Client: How does a nanobody grip a site that mixes greasy side chains with charged ones and ends in a glycine-rich tail, where there is little but backbone to hold? The target is the bacterial molybdopterin synthase sulfur carrier subunit.

Target sequence: MFNVTVEYFASLREQSGVDQEQVQVRARNYLELYRELQSKHGFDLDAAHVQVAVNDEFTLMSHPVQEGVRVVFIPPIAGG

Starting nanobody: EVQLVESGGGLVQAGGSLRLSCVASGIITDMHMLAWYRQPPGNERDWVATIVARLTMYADSVKGRFTVSRDNAKNTLYLQMNSLEPEDTATYYCWDDDRKIWGQGTLVTVSS

Predicted starting complex, target first:
Amino acid sequence: MFNVTVEYFASLREQSGVDQEQVQVRARNYLELYRELQSKHGFDLDAAHVQVAVNDEFTLMSHPVQEGVRVVFIPPIAGG
Amino acid sequence: EVQLVESGGGLVQAGGSLRLSCVASGIITDMHMLAWYRQPPGNERDWVATIVARLTMYADSVKGRFTVSRDNAKNTLYLQMNSLEPEDTATYYCWDDDRKIWGQGTLVTVSS
Repeated sequence: MFNVTVEYFASLREQSGVDQEQVQVRARNYLELYRELQSKHGFDLDAAHVQVAVNDEFTLMSHPVQEGVRVVFIPPIAGG
Repeated sequence: EVQLVESGGGLVQAGGSLRLSCVASGIITDMHMLAWYRQPPGNERDWVATIVARLTMYADSVKGRFTVSRDNAKNTLYLQMNSLEPEDTATYYCWDDDRKIWGQGTLVTVSS
């Protein structure tokens, strides 16, 4: 179990209805974390199109989740 | 409603620097996903840089030379462009991804 803060932007903020949330999760990596939150909130973006940053540093979806981190999921920018 | 207005473009010699500004007529916060694009003459509009929260992302062609930043108190997005090359010649546009709006553009011409 990990306690993390997740921040949402753009379409993910719209679909979750919140700017951020604190969650307690069993996810082993950020891919599993995204999919758990995707199921919870109904995100329509596939994880392959989403970048993740942890404590203001971009990382891989496969990276292990750590206690107390801030997680940002970044959807693709539309540009028109 | 909300408008984006770019400024700071002009003629500069290769190796030079320019700082572009994009002033929004509405509120900008860390929750906004904001970006710079550029359109070289006769070409499509290309992504340059994005800022969201405290994170910045850059196209490979500008990494280490360009810095995107913002001042939320002034509703302004900046692009600091250093070590300019003739290939950087383009009209630069500000993009607000949350509102889906473009600015009018500011022309940057880099001469050798």

Consultant: It has to bury nonpolar surface without leaving polar groups stranded. All structures and binding effects here come from prediction, not experiment. Numbering runs sequentially along each chain, with no antibody scheme.

Client: What about binder changes A53L and M57Y in CDR2? The alanine rests on target F9, the methionine on target F58.

Consultant: This mutant ranks lower than the start. The leucine adds target V72 and the tyrosine keeps F58, but binder L55 loses F58. The larger side chains may crowd the loop, though neither can be blamed separately.

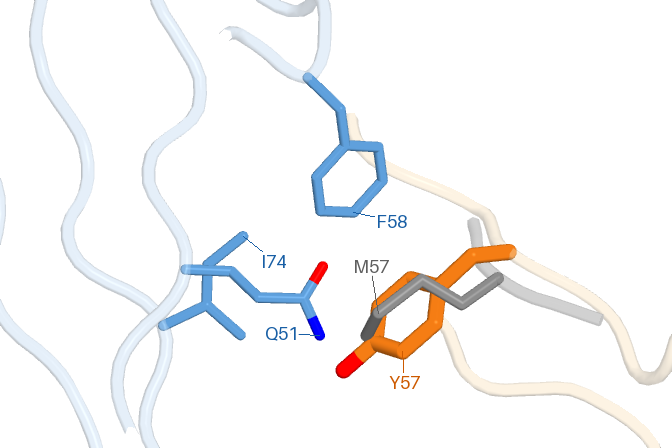
M57Y beside target Q51, F58 and I74, with the old side chain gray, the new one orange and target residues blue. Each close-up shows one of several predicted models, with close polar atoms joined by dashes; the description keeps to bonds found in a majority of the models.

Client: And R54Q with L55V, also in CDR2? The arginine touches target D56 and sits near the like-charged R70. The leucine covers target A53, D56, F58, V72 and I74.

Consultant: The modelled interaction gets weaker. Glutamine only grazes D56, and valine gives up D56 and V72. That lost coverage probably outweighs any relief from charge repulsion.

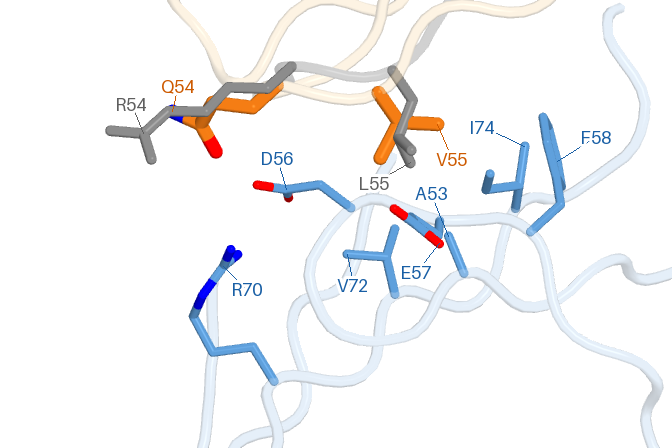
L55V and R54Q near target A53, D56, F58, R70, V72 and I74.

Client: Suppose T50R accompanies D97S. Binder T50, in CDR2, brushes target I77, while D97, in CDR3, lies against I77 and hydrogen-bonds to the A78 backbone.

Consultant: The pair is predicted to destabilize the complex. Arginine meets I77 and bonds to target Q51 and the P75 backbone, but serine merely skims target A10. Binder M33 and Y37 also lose contacts with the tail, so the new bonds may not repay the disturbance.

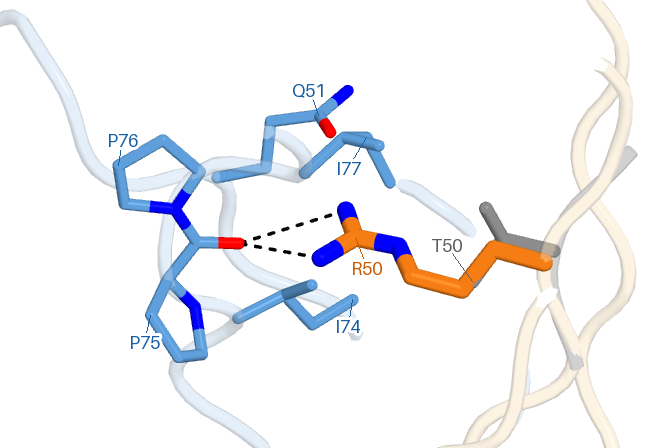
T50R with target Q51, I74, P75, P76 and I77.

Client: What if T50G removes the side chain brushing target I77, while L55V shortens the broadly engaged leucine?

Consultant: That mutant ranks lower. Glycine stays marginal, and valine misses target A53 and V72. Binder W95 trades its I77 contact for a bond to the target's A78 backbone. Reduced nonpolar coverage is a plausible cause.

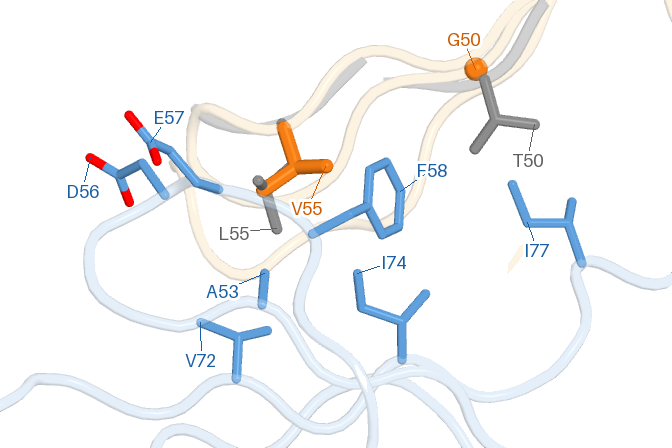
L55V and T50G near target A53, D56, F58, V72, I74 and I77.

Client: How do M31K and R54K fare? Binder M31, in CDR1, touches target F9, R13 and D19, and R54 is the arginine near target D56 and R70.

Consultant: They are predicted to stabilize the complex, and this becomes the working design. K31 keeps D19 and makes a backbone hydrogen bond with R13. K54 keeps D56 without the close approach to R70. Lysine plausibly suits both acidic neighbors, but the credit belongs to the pair.

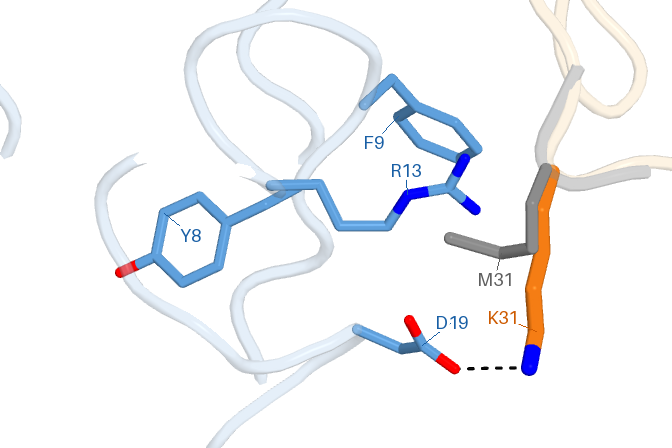
M31K beside target Y8, F9, R13 and D19.

Client: Binder D98, in CDR3, forms a salt bridge with target R13. What does D98Q do?

Consultant: It is predicted to be deleterious. Glutamine makes only glancing contact with target R13 and E14, so it seems to surrender the ion pair with nothing in exchange.

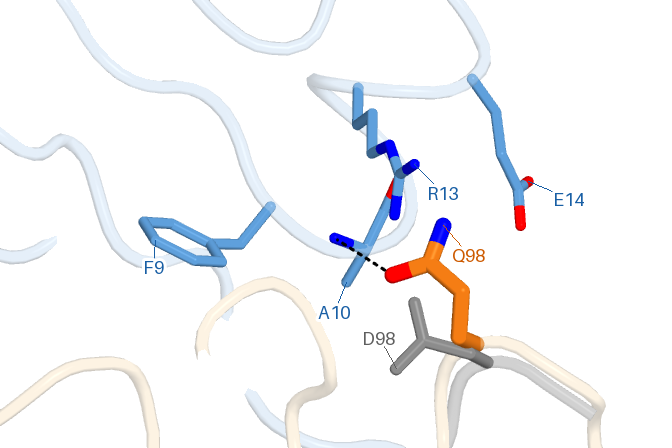
D98Q near target F9, A10, R13 and E14.

Client: And V52P? That CDR2 valine nestles against target F9 and I74.

Consultant: The modelled interaction gets much weaker. Proline keeps I74 but loses F9, and binder L55 comes away from target V72 and I74. Proline restricts the backbone and lacks an amide hydrogen, so it may distort the loop.

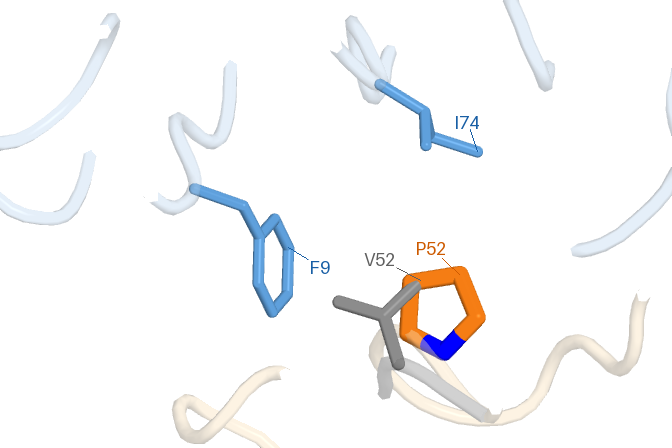
V52P beside target F9 and I74.

Client: Consider V52M with A53Y, enlarging the valine at target F9 and I74 and the alanine at F9.

Consultant: This ranks far lower. Both new residues keep those partners, while binder L55 loses target V72. The contacts hardly explain so large a drop, though crowding around F9 is possible.

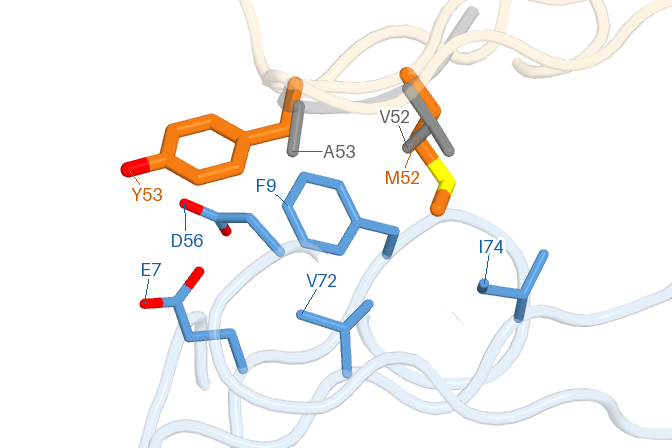
V52M and A53Y near target E7, F9, V72 and I74.

Client: What about D97Y, replacing the aspartate that touches target I77 and bonds to the A78 backbone?

Consultant: It is predicted to be beneficial and joins the working design. Tyrosine lies against I77 and hydrogen-bonds to its backbone. Binder Y37 gains a bond to that backbone too, K31 bonds to target Q20, and M33 shifts from I77 to F9, although L55 loses V72 and I74. A ring with a hydroxyl probably suits a tail offering both nonpolar surface and exposed backbone.

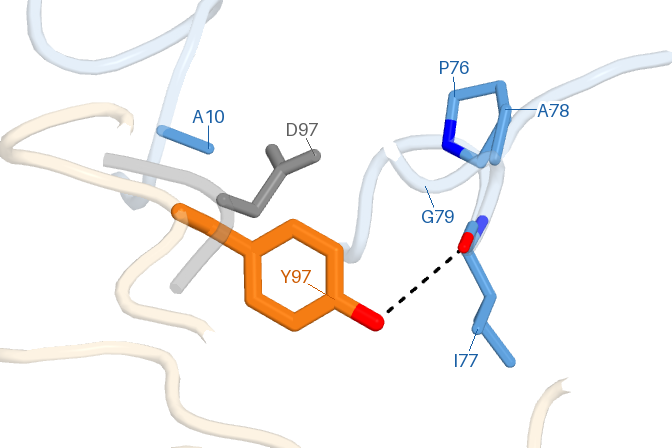
D97Y with target A10, P76, I77, A78 and G79.

Client: Binder T50 still only skims target I77. How does T50I compare?

Consultant: It ranks below the working design. Isoleucine does settle against I77, but binder K31 loses target D19. The contacts give no clear reason, and a closer local fit need not help the whole interface.

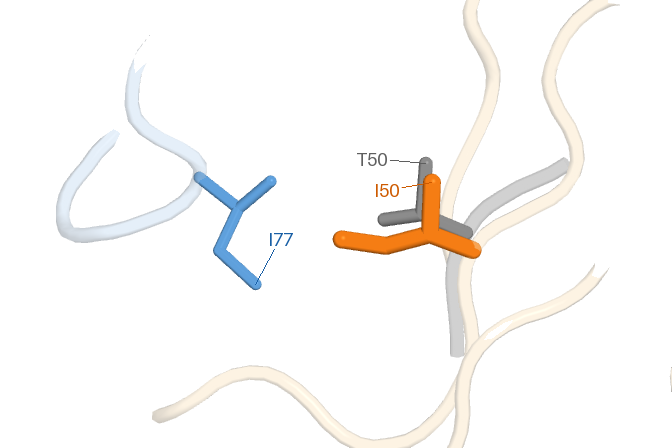
T50I beside target I77.

Client: What of K54H with L55A? The lysine touches target D56, and the leucine now spans target A53, D56, E57 and F58.

Consultant: Together they are predicted to destabilize the complex. Histidine stays on D56, but alanine retains only F58. It is probably too short for this patch, though losing the lysine's charge could also matter.

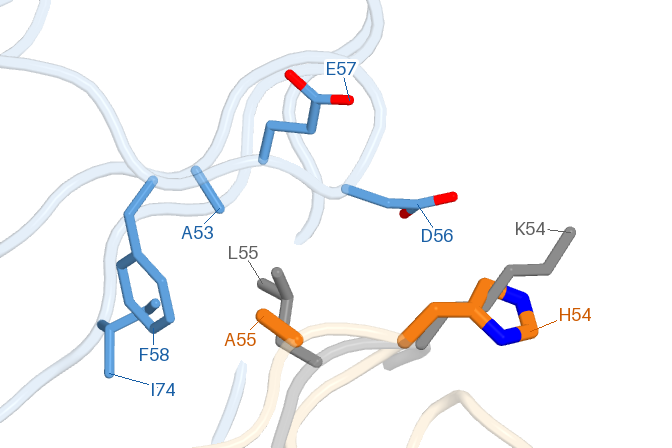
L55A and K54H near target A53, D56, E57, F58 and I74.

Client: And L55V with K100D? Besides shortening that leucine, it replaces a CDR3 lysine salt-bridged to target E14.

Consultant: The modelled interaction weakens. Valine keeps only D56 and F58, and aspartate finds no lasting partner. Both the smaller footprint and an acid placed near E14 are likely costs.

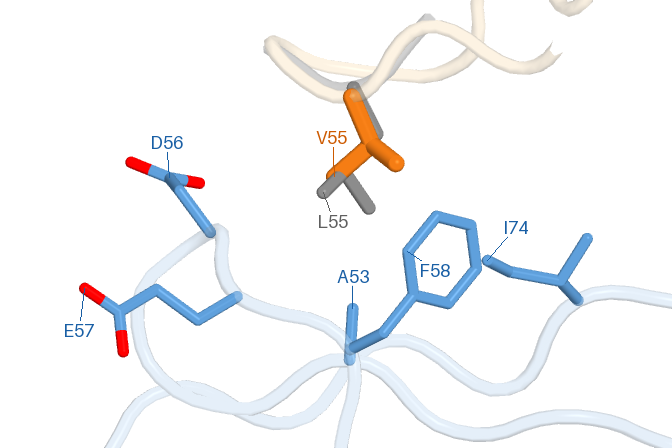
L55V with target A53, D56, E57, F58 and I74.

Client: Take H32F with D98L. Binder H32, in CDR1, grazes target F9 and R13. D98 has its R13 salt bridge and now bonds to the target's A10 backbone.

Consultant: This mutant ranks higher and becomes the working design. F32 remains peripheral, L98 fits against target A10, R13 and E14, and binder M33 regains I77. Arginine and glutamate have nonpolar stems, and covering them may compensate for the salt bridge in a way glutamine does not. Still, F32 could contribute.

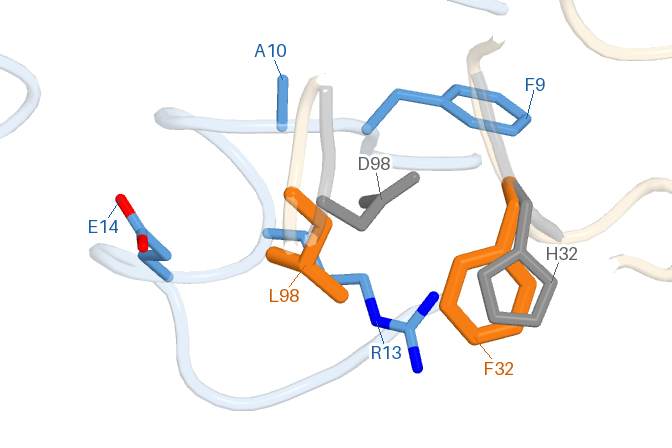
D98L and H32F near target F9, A10, R13 and E14.

Client: How about A53Y with L98M? The alanine rests on target F9, and the leucine covers target A10, R13 and E14.

Consultant: They are predicted to be strongly deleterious. Tyrosine bonds to target E7 and touches F9 and V72, while methionine keeps R13 but swaps A10 and E14 for F9. Binder K31 loses its R13 bond, M33 loses P75 and V52 loses I74. The bulky ring may be displacing its neighbors, but its effect isn't isolated.

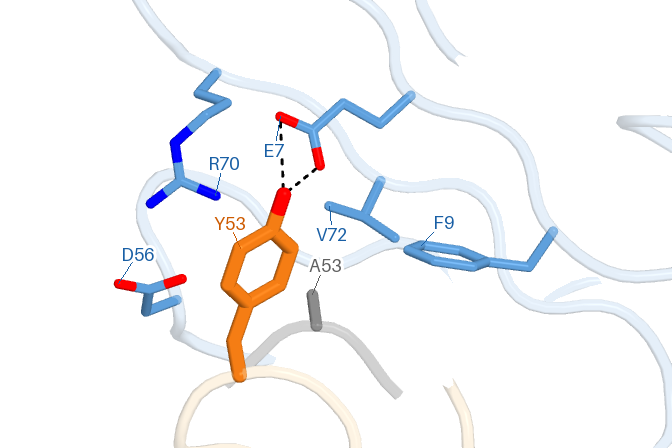
A53Y beside target E7, F9, D56, R70 and V72.

Client: What happens with Y97D, putting aspartate back where tyrosine holds the side chain and backbone of target I77?

Consultant: The complex is predicted to be greatly destabilized. Aspartate touches I77 without the hydrogen bond, binder K31 loses target Q20, and M33 loses F9 and P75. This single change supports the idea that tyrosine helps seat the wider interface.

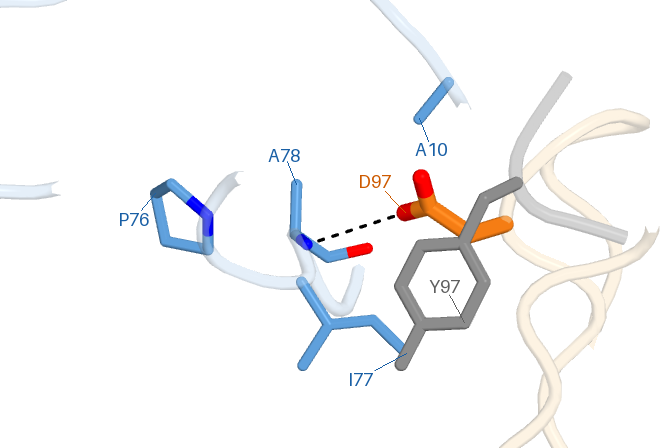
Y97D with target A10, P76, I77 and A78.

Client: And T50I with L98F? The threonine now lies against target I77, and the leucine against A10, R13 and E14.

Consultant: That ranks far lower. Isoleucine keeps I77, but binder M33 loses it. Phenylalanine keeps R13 and E14 and misses A10. T50I is already unfavorable alone in an earlier design, and the flat ring may fit less well than leucine.

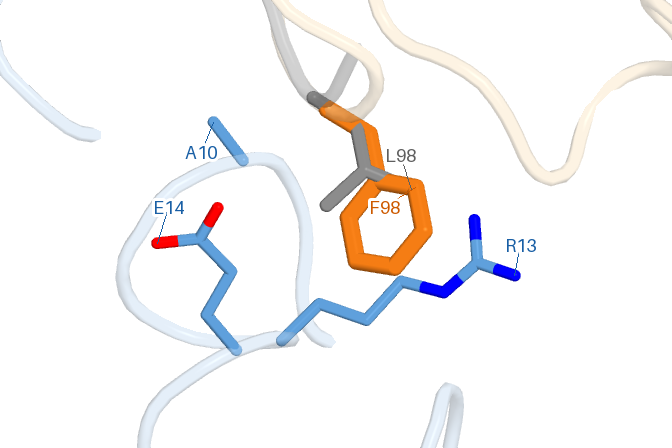
L98F near target A10, R13 and E14.

Client: What about K31L with L55Y? The lysine engages target R13, D19 and Q20, and the leucine spans target A53, D56, E57 and F58.

Consultant: The mutant ranks much lower, and its placement on the target is too uncertain to read contacts from. Removing a polar side chain and adding bulk in CDR2 could each hurt, but that is conjecture.

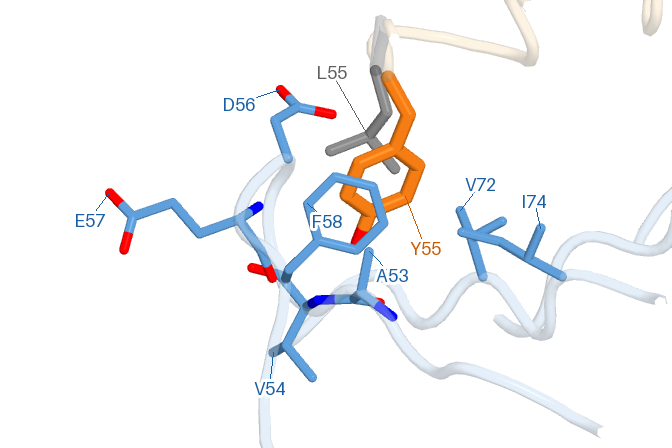
L55Y, laid onto the earlier design's pose, near target A53, D56, E57, F58, V72 and I74.

Client: And V52M with K100R? The valine touches target F9 and I74, and the lysine pairs with target E14.

Consultant: The modelled interaction gets weaker. Both replacements keep those contacts, yet binder A53 loses target F9, L55 loses E57 and W102 loses G80. Larger side chains may nudge the binder out of position.

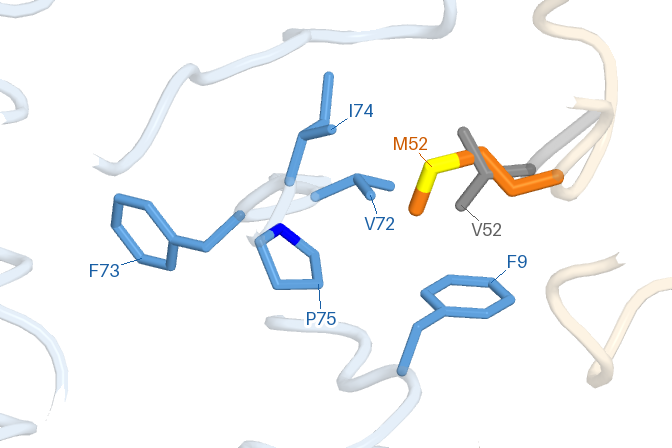
V52M beside target F9, V72, I74 and P75.

Client: Which design comes out best overall?

Consultant: The one carrying M31K, H32F, R54K, D97Y and D98L. It ranks far above the start, with a confidently predicted interface.

Final nanobody: EVQLVESGGGLVQAGGSLRLSCVASGIITDKFMLAWYRQPPGNERDWVATIVAKLTMYADSVKGRFTVSRDNAKNTLYLQMNSLEPEDTATYYCWDYLRKIWGQGTLVTVSS

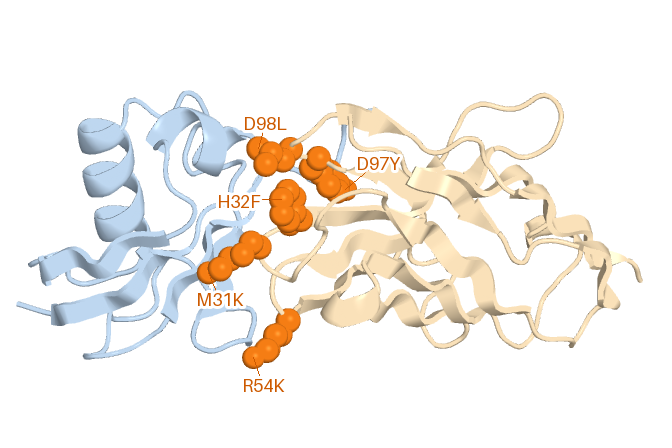
The whole final complex, with the target pale blue, the binder pale orange and side chains that differ from the start as orange spheres.

Client: So what does this target want from a binder?

Consultant: At the tail, the predictions favor nonpolar cover for target I77 together with hydrogen bonds to the backbone. Binder Y97 supplies both and has the clearest individual support. M33, W47, T50 and M57 also surround I77, Y37 bonds to the backbone of I77 and G79, and W102 meets G80.

Around target F9 and I74, they favor compact binder residues, V52 and A53, with L55 reaching across target A53 to F58. At the polar edges, they favor binder K31 by target D19 and Q20, K54 by D56 and K100 by E14, with L98 across A10 and the stems of R13 and E14.

The changes to avoid, by these predictions, are proline at binder position 52, aspartate at 97, glutamine at 98 and isoleucine at 50. Extra bulk at 52 or 53, replacing L55 and an acid at 100 also look unfavorable, though that evidence comes from paired changes.